# Side-chain swaps in a minibinder for a HotDog ACOT-type domain

A threonine on one of the target's strands gave this site a distinctive feature: its backbone hydrogen-bonded directly to the binder's backbone. The target was a HotDog ACOT-type domain-containing protein from Bacillota, and the binder was a 63-residue minibinder. All structures and binding outcomes here were predicted by computation, not measured.

Target sequence: MERPIKLCRQTRAIQTHRILPSHCNMHQTLFGGRLMEFIDNCASISVSRHTRSLCVTASMDSLNFIRPLQLSDSTCVETYVSGVGTTSVEVFVKVIGERLETGERYLAATAFLTFVTVPKNGQKVIAPGIKAESPEEILVTSGYEERRQRRLAAKEADQRFNQEINIHQPWLTEE

Starting binder: MDINDPDVQRRAARYIAKLIREEYADDEDPDENPQIQVTQGDVIWFLRDNDPEMVQAGIDALD

Computed backbone of the complex, before any changes:
Amino acid sequence: MERPIKLCRQTRAIQTHRILPSHCNMHQTLFGGRLMEFIDNCASISVSRHTRSLCVTASMDSLNFIRPLQLSDSTCVETYVSGVGTTSVEVFVKVIGERLETGERYLAATAFLTFVTVPKNGQKVIAPGIKAESPEEILVTSGYEERRQRRLAAKEADQRFNQEINIHQPWLTEE
Amino acid sequence: MDINDPDVQRRAARYIAKLIREEYADDEDPDENPQIQVTQGDVIWFLRDNDPEMVQAGIDALD
Repeated sequence: MERPIKLCRQTRAIQTHRILPSHCNMHQTLFGGRLMEFIDNCASISVSRHTRSLCVTASMDSLNFIRPLQLSDSTCVETYVSGVGTTSVEVFVKVIGERLETGERYLAATAFLTFVTVPKNGQKVIAPGIKAESPEEILVTSGYEERRQRRLAAKEADQRFNQEINIHQPWLTEE
Repeated sequence: MDINDPDVQRRAARYIAKLIREEYADDEDPDENPQIQVTQGDVIWFLRDNDPEMVQAGIDALD
């Protein structure tokens, strides 16, 4: 049978977090690492809704920090599947900050993550297709192939670069 | 197999990475052969969702 197709809205996940002092740097803004954790967690729900199968994170791409998230604000991490390969799934992330006192909302970050399916009982798991409905979803999904090509090009360049990275203990200075 | 044993969980994480690398190595999409991150939650899902005899054999083969 043909590959099933799901709507972006069927894969949508939303998680809201209050920005707490323990999550912030000395400038009272959310640590980037904590934000990355929120992003990955929410995106994993989207990919699980899409595939109904175990997937693992392969990359976090195109992370774009737009405005810092402030202490005592809330943030809403919203994700949905934005493109698929055979066993890979791309998830779009938008991070919305809200000043709780005023209701002002702002775009704090965007990201794309790539997940891969895990074979189940020795069998390859093929990801369903994806179809956009809203204008935003159409914009986001229409860029998938270009983003995929950029990832492929960067991977090749990164492999060469990584071969040159010194991993020796810095205090030894051995040649 | 004890799903809650940390040693079982660590070896299962290695097995998951091996499965992805081996089963998808010849795939036409190079996005599907990356280094991956496997969380404890991923491992627990895997251990619950797969044939325990297959998983045990795969874990044992890592030694």

## Round 1: glycine in place of Ile20

Ile20, in the binder's first helix, rested against the target's Val116 and Val118. The takeaway for glycine here was that predicted binding improved, and the swap was kept.

Gly20 only grazed target Val56 and Val116, and the binder shifted. Its Leu19 moved from target Pro119 to Val118, replacing Ile16 there, while its Glu23 reached target Thr87 and Val116. Removing the side chain probably let the helix settle differently.

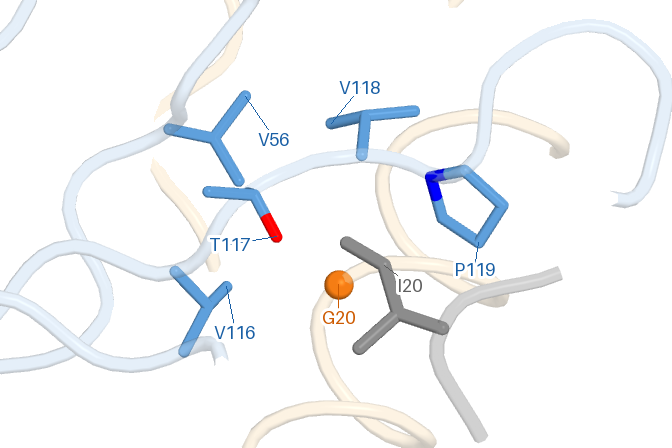
Glycine in place of Ile20 near target Val116 and Val118, with the old side chain gray, the new residue orange and target residues blue. Only one of the repeated predictions is pictured each time, with dashes for its possible hydrogen bonds; some don't hold up in repeat predictions, and the text doesn't count them.

## Round 2: tryptophan in place of Gly20, histidine in place of Ile36

Binder Gly20 lay near target Val56 and Val116, and the loop residue Ile36 touched target Val56 and Ala58. Together, the swaps were predicted to render the binder far less potent at binding than the best design so far.

No reliable bound arrangement emerged. Crowding or added polarity beside the valines was plausible, but neither swap could be blamed alone.

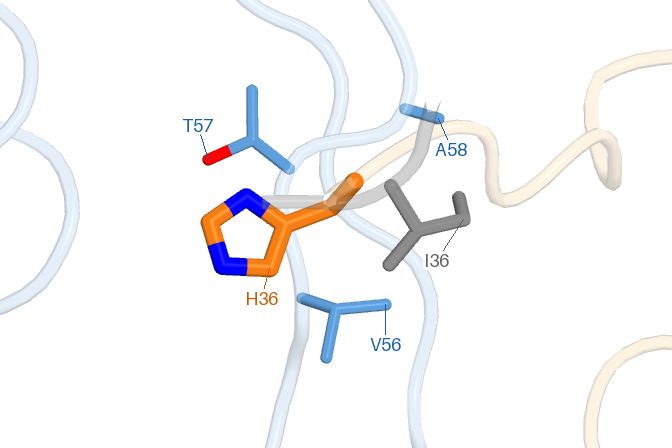
Histidine in place of Ile36, with target Val56, Thr57 and Ala58.

## Round 3: isoleucine in place of Glu23

Glu23, in the binder's first helix, hydrogen-bonded to target Thr87, formed a salt bridge with Lys124 and leaned on Val116 and Pro119. For the isoleucine variant, modelled binding probably deteriorated.

Ile23 touched the same residues, but a hydrocarbon side chain could supply neither polar interaction, which likely explained the loss.

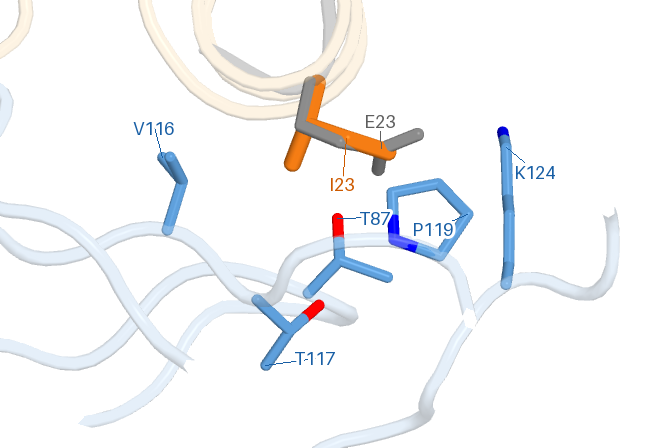
Isoleucine in place of Glu23, with target Thr87, Val116, Pro119 and Lys124.

## Round 4: tyrosine in place of Asp49

Asp49, in the binder's second helix, formed a salt bridge with target Lys120. Once tyrosine was introduced, the design became a weaker binder in the prediction.

Tyr49 only brushed target Lys120 and Asn121. The neutral ring apparently offered little in return for the lost charge pair.

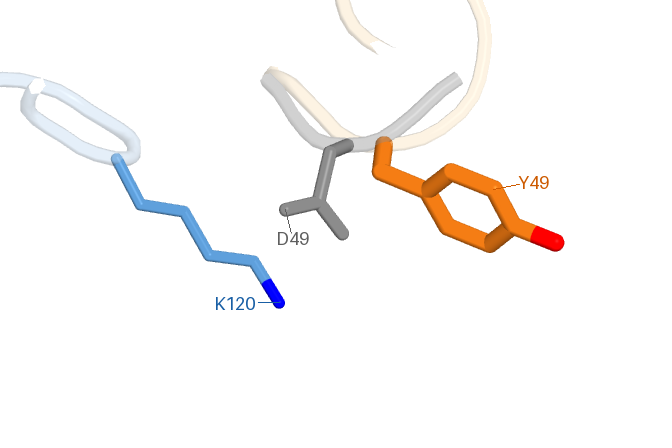
Tyrosine in place of Asp49, beside target Lys120.

## Round 5: isoleucine in place of Asp42

Asp42, also in the second helix, lay against target Leu54. The takeaway for isoleucine was that computed binding deteriorated.

Ile42 reached both Leu54 and Val56 on the target, but binder Gln37 and Trp45 lost their packing against target Thr57 and Ser48, respectively. Those losses may have outweighed the added hydrophobic contact.

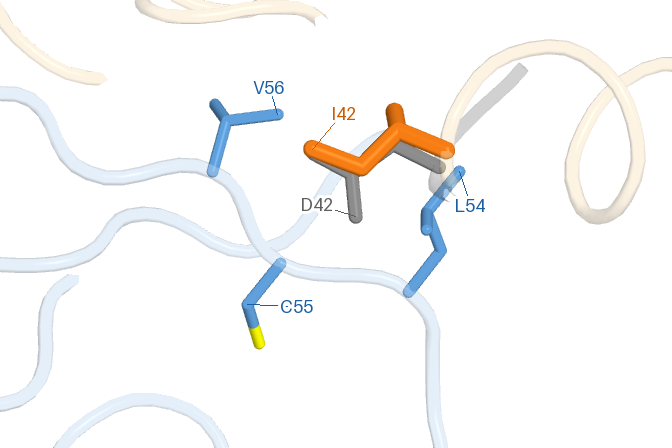
Isoleucine in place of Asp42, with target Leu54, Cys55 and Val56.

## Round 6: histidine in place of Asp31

Asp31, in the loop after the binder's first helix, scarcely reached target Gln159. Histidine was predicted to leave the binder about as potent at binding as the best design so far.

His31 made no lasting contact, suggesting that this side chain contributed little. Asp31 stayed.

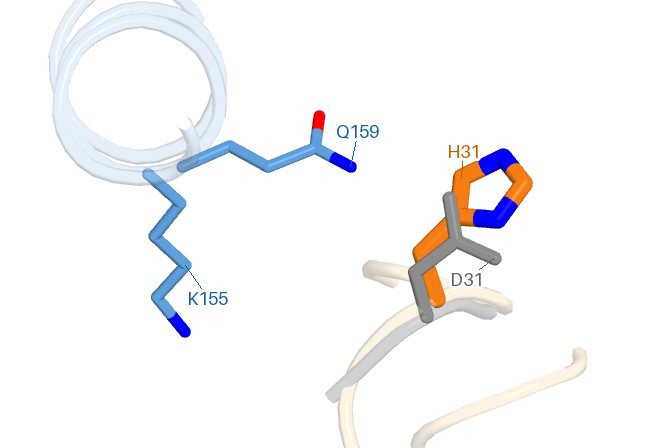
Histidine in place of Asp31, with target Lys155 and Gln159.

## Round 7: valine in place of Pro34, lysine in place of Gln37

In the same loop, Pro34 skimmed target Ala58, while Gln37 touched target Thr57 and paired with its backbone. For this double variant, modelled binding probably improved, and both swaps were carried forward.

Val34 settled against Ala58. Lys37 kept the backbone pairing and added a salt bridge to target Asp40. Closer packing, the new charge pair or both could have helped.

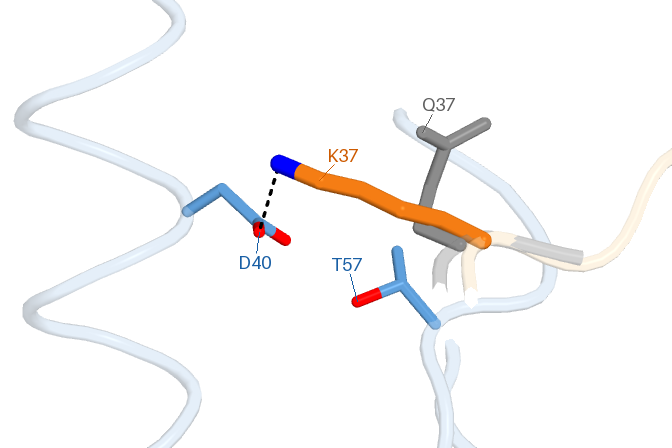
Lysine in place of Gln37, with target Asp40 and Thr57.

## Round 8: tyrosine in place of Ile36

Binder Ile36 sat against target Val56 and Ala58. Once tyrosine was introduced, the design became a far weaker predicted binder.

Tyr36 touched both residues and target Thr57, but neighboring Lys37 lost its backbone hydrogen bond to Thr57. The larger ring probably pushed the binder's loop out of alignment with the strand.

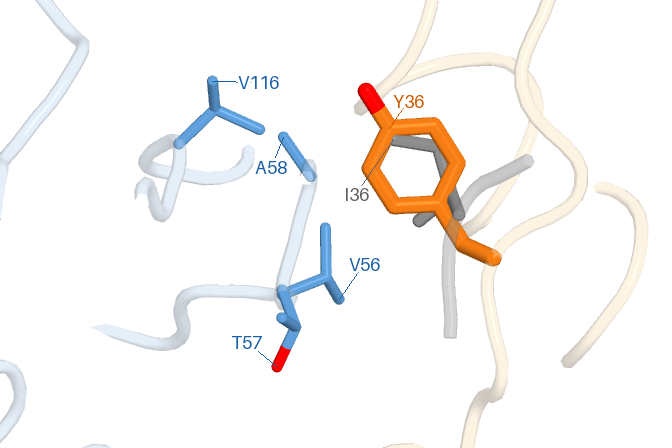
Tyrosine in place of Ile36, with target Val56, Thr57, Ala58 and Val116.

## Round 9: glutamate in place of Asp29

The binder's loop residue Asp29 rested on target Leu152. The takeaway for glutamate was that predicted binding held roughly steady, so it was not adopted.

Glu29 kept that contact and gained a backbone hydrogen bond to target Lys155, which binder Asp31 now touched too. The contacts did not explain why these additions brought no clear benefit.

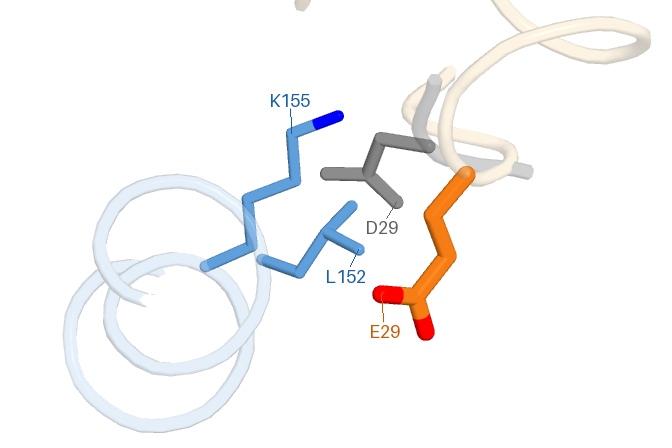
Glutamate in place of Asp29, with target Leu152 and Lys155.

## Round 10: threonine in place of Asp27

Asp27, late in the binder's first helix, hydrogen-bonded to the backbone of target Thr86, Thr87 and Ser88, while its own backbone bonded to target Arg148. Threonine was predicted to render the binder less potent at binding than the best design so far.

Thr27 retained hydrogen bonds only to the Thr86 backbone and the Ser88 side chain. Its branched shape probably fitted this turn of the target less well.

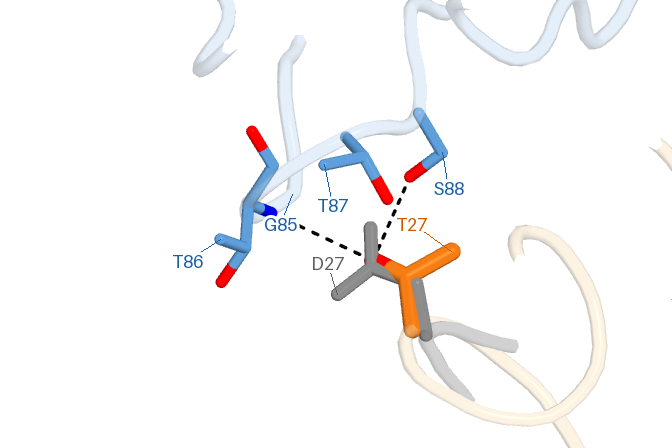
Threonine in place of Asp27, with target Gly85, Thr86, Thr87 and Ser88.

## Round 11: glycine in place of Asp29

Binder Asp29 still lay against target Leu152. For the glycine variant, computed binding probably improved, and the swap was kept.

The backbones of binder Gly29 and Glu28 now hydrogen-bonded to target Lys155, and binder Tyr24 reached target Thr114. Glu29 had also bonded to Lys155 without benefit, so glycine's advantage may have come from backbone freedom that let its neighbors adjust.

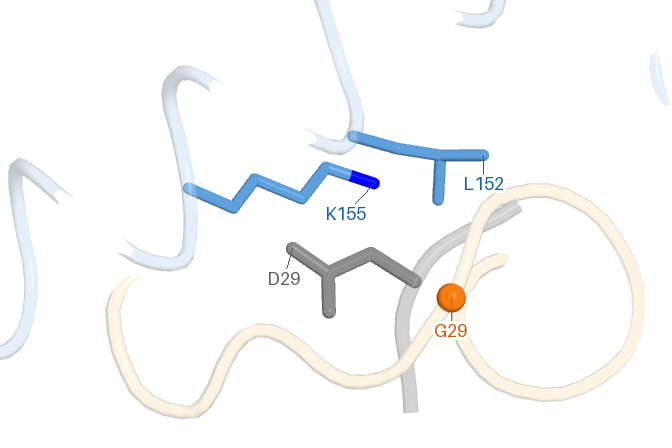
Glycine in place of Asp29, with target Leu152 and Lys155.

## Round 12: aspartate in place of Gly29, glycine in place of Asp49

Binder Gly29 bonded through its backbone to target Lys155, and binder Asp49 paired with target Lys120. Once both swaps were introduced, the design became a weaker binder in the model.

Asp29 formed a salt bridge with Lys155, but binder Tyr24 lost that lysine and target Thr114, and Gly49 gave up the Lys120 salt bridge. Reversing the previous round presumably cost something, leaving the share due to Gly49 uncertain.

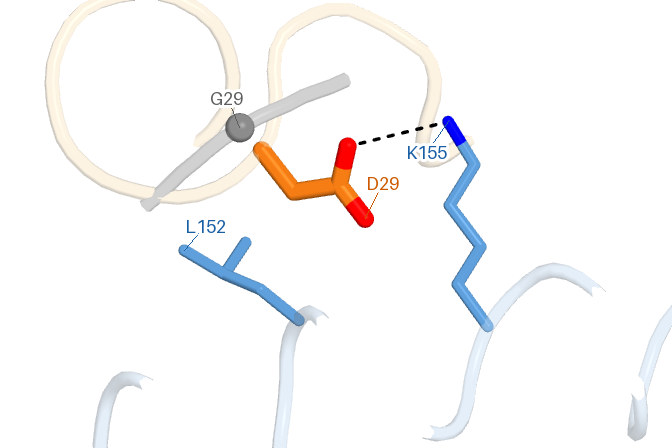
Aspartate in place of Gly29, with target Leu152 and Lys155.

## Round 13: histidine in place of Asp27, asparagine in place of Asp31

Binder Asp27 nestled against target Gly85 through Ser88, and binder Asp31 touched target Lys155. The takeaway for this pair was that predicted binding deteriorated sharply.

Asn31 kept its contact. His27 hydrogen-bonded to target Ser88, Tyr144 and Arg148 but lost the bonds to the turn's backbone, and binder Glu28 let go of Ser88. This pointed toward histidine's bulk, although the swaps were not tested separately.

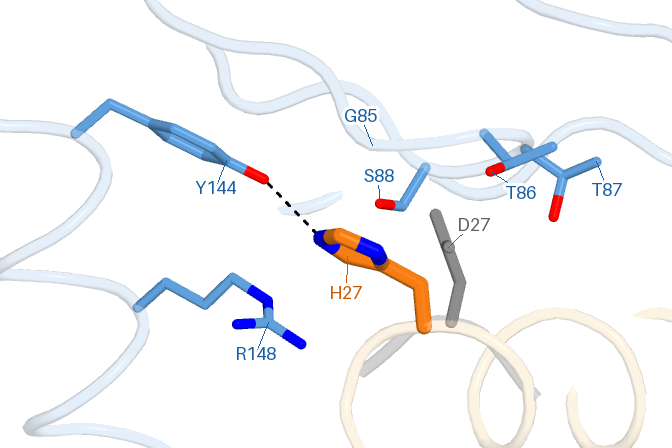
Histidine in place of Asp27, with target Gly85 through Ser88, Tyr144 and Arg148.

## Round 14: glutamate in place of Tyr24, leucine in place of Asp42

Tyr24, in the binder's first helix, covered target Ala58, Thr114 and Val116 and hydrogen-bonded to Lys155. Binder Asp42 touched target Leu54. The two swaps were predicted to render the binder much less potent at binding than the best design so far.

The variant could not be placed with confidence. Trading an aromatic ring for a charge on a largely nonpolar patch was a plausible cause, but Leu42 may also have contributed.

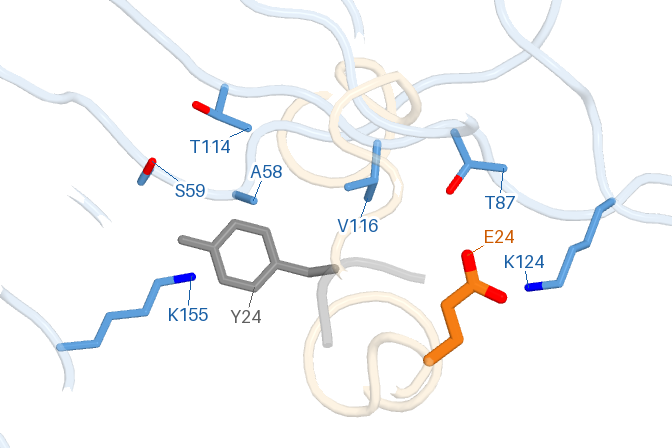
Glutamate in place of Tyr24, laid onto the earlier design's pose, with target Ala58, Thr114, Val116 and Lys155.

## Round 15: serine in place of Asp27, methionine in place of Gly29

Binder Asp27 held the target's turn, and Gly29 bonded to target Lys155. For this variant, modelled binding probably persisted about unchanged, and neither swap was kept.

Ser27 preserved the hydrogen bonds to the backbone of target Thr86, Thr87 and Ser88. Met29 lay along target Arg151, Leu152 and Lys155, while binder Tyr24 lost Thr114 and Lys155. Serine may have stood in for aspartate, or the swaps may have offset each other.

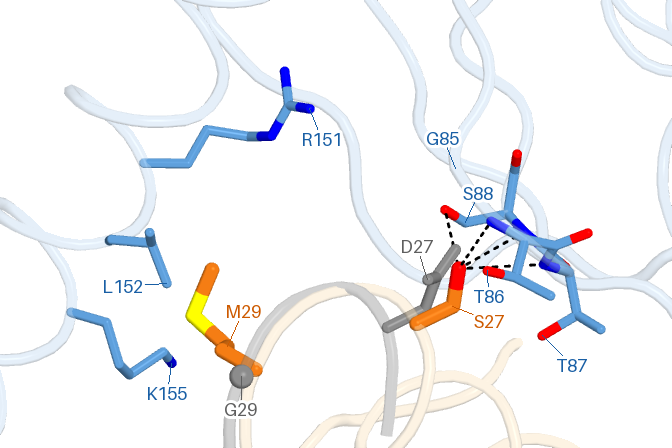
Serine in place of Asp27 and methionine in place of Gly29, with target Gly85 through Ser88, Arg151, Leu152 and Lys155.

## Round 16: asparagine in place of Gln35

The binder's loop residue Gln35 made only glancing contact with target Thr57 and Ala58. Once asparagine was introduced, the design was predicted to bind neither appreciably tighter nor weaker.

The shorter amide was equally peripheral, which likely explained the result. Gln35 stayed.

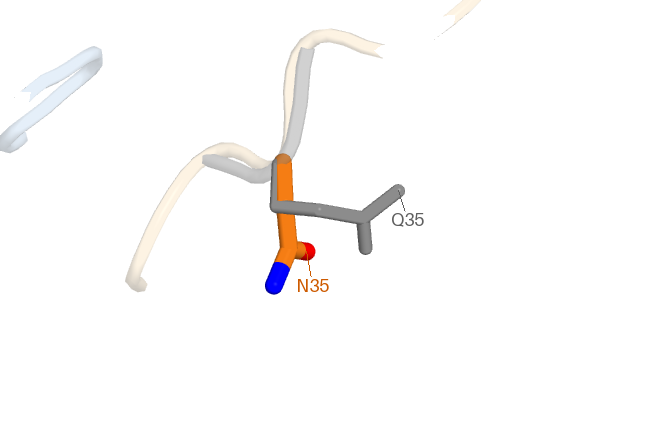
Asparagine in place of Gln35, with no target residue close enough to be drawn.

## The final design

The best design overall came from round 11 and carried Gly20, Gly29, Val34 and Lys37. Its predicted binding was far better than the starting binder's, and its interface was modelled with confidence.

Final binder: MDINDPDVQRRAARYIAKLGREEYADDEGPDENVQIKVTQGDVIWFLRDNDPEMVQAGIDALD

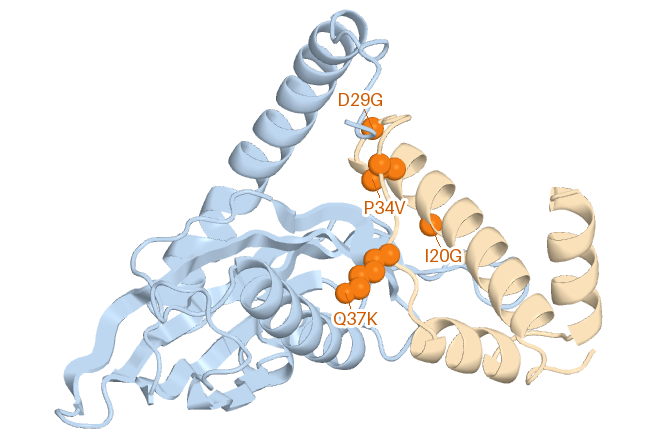
The final complex, with the target pale blue, the binder pale orange and side chains that differ from the start as orange spheres.

## What this target wants from a binder

Across the target's nonpolar surface, the predictions favored a binder with aromatic Tyr24 over Ala58 and Val116, aliphatic Ile36 against Val56, and tiny Gly20 nearby. Binder Trp45 and Phe46 covered target Leu54, though neither was varied.

Around that patch, they favored a small, unbranched hydrogen-bond acceptor at binder position 27, aspartate or possibly serine, and flexible glycine at 29. Binder Glu23 and Asp49 supplied acidic partners for target Lys124 and Lys120. Binder Lys37, tested only together with Val34, matched target Asp40 while keeping the backbone pairing with Thr57.

The predictions disfavored a bulky ring at binder position 36, threonine at 27, isoleucine at 23 or 42, and tyrosine at 49. Trp20, Glu24 and His27 each appeared only in a double swap that fared very poorly, so they remained suspects. Added contact tended not to help when it displaced existing hydrogen bonds or packing.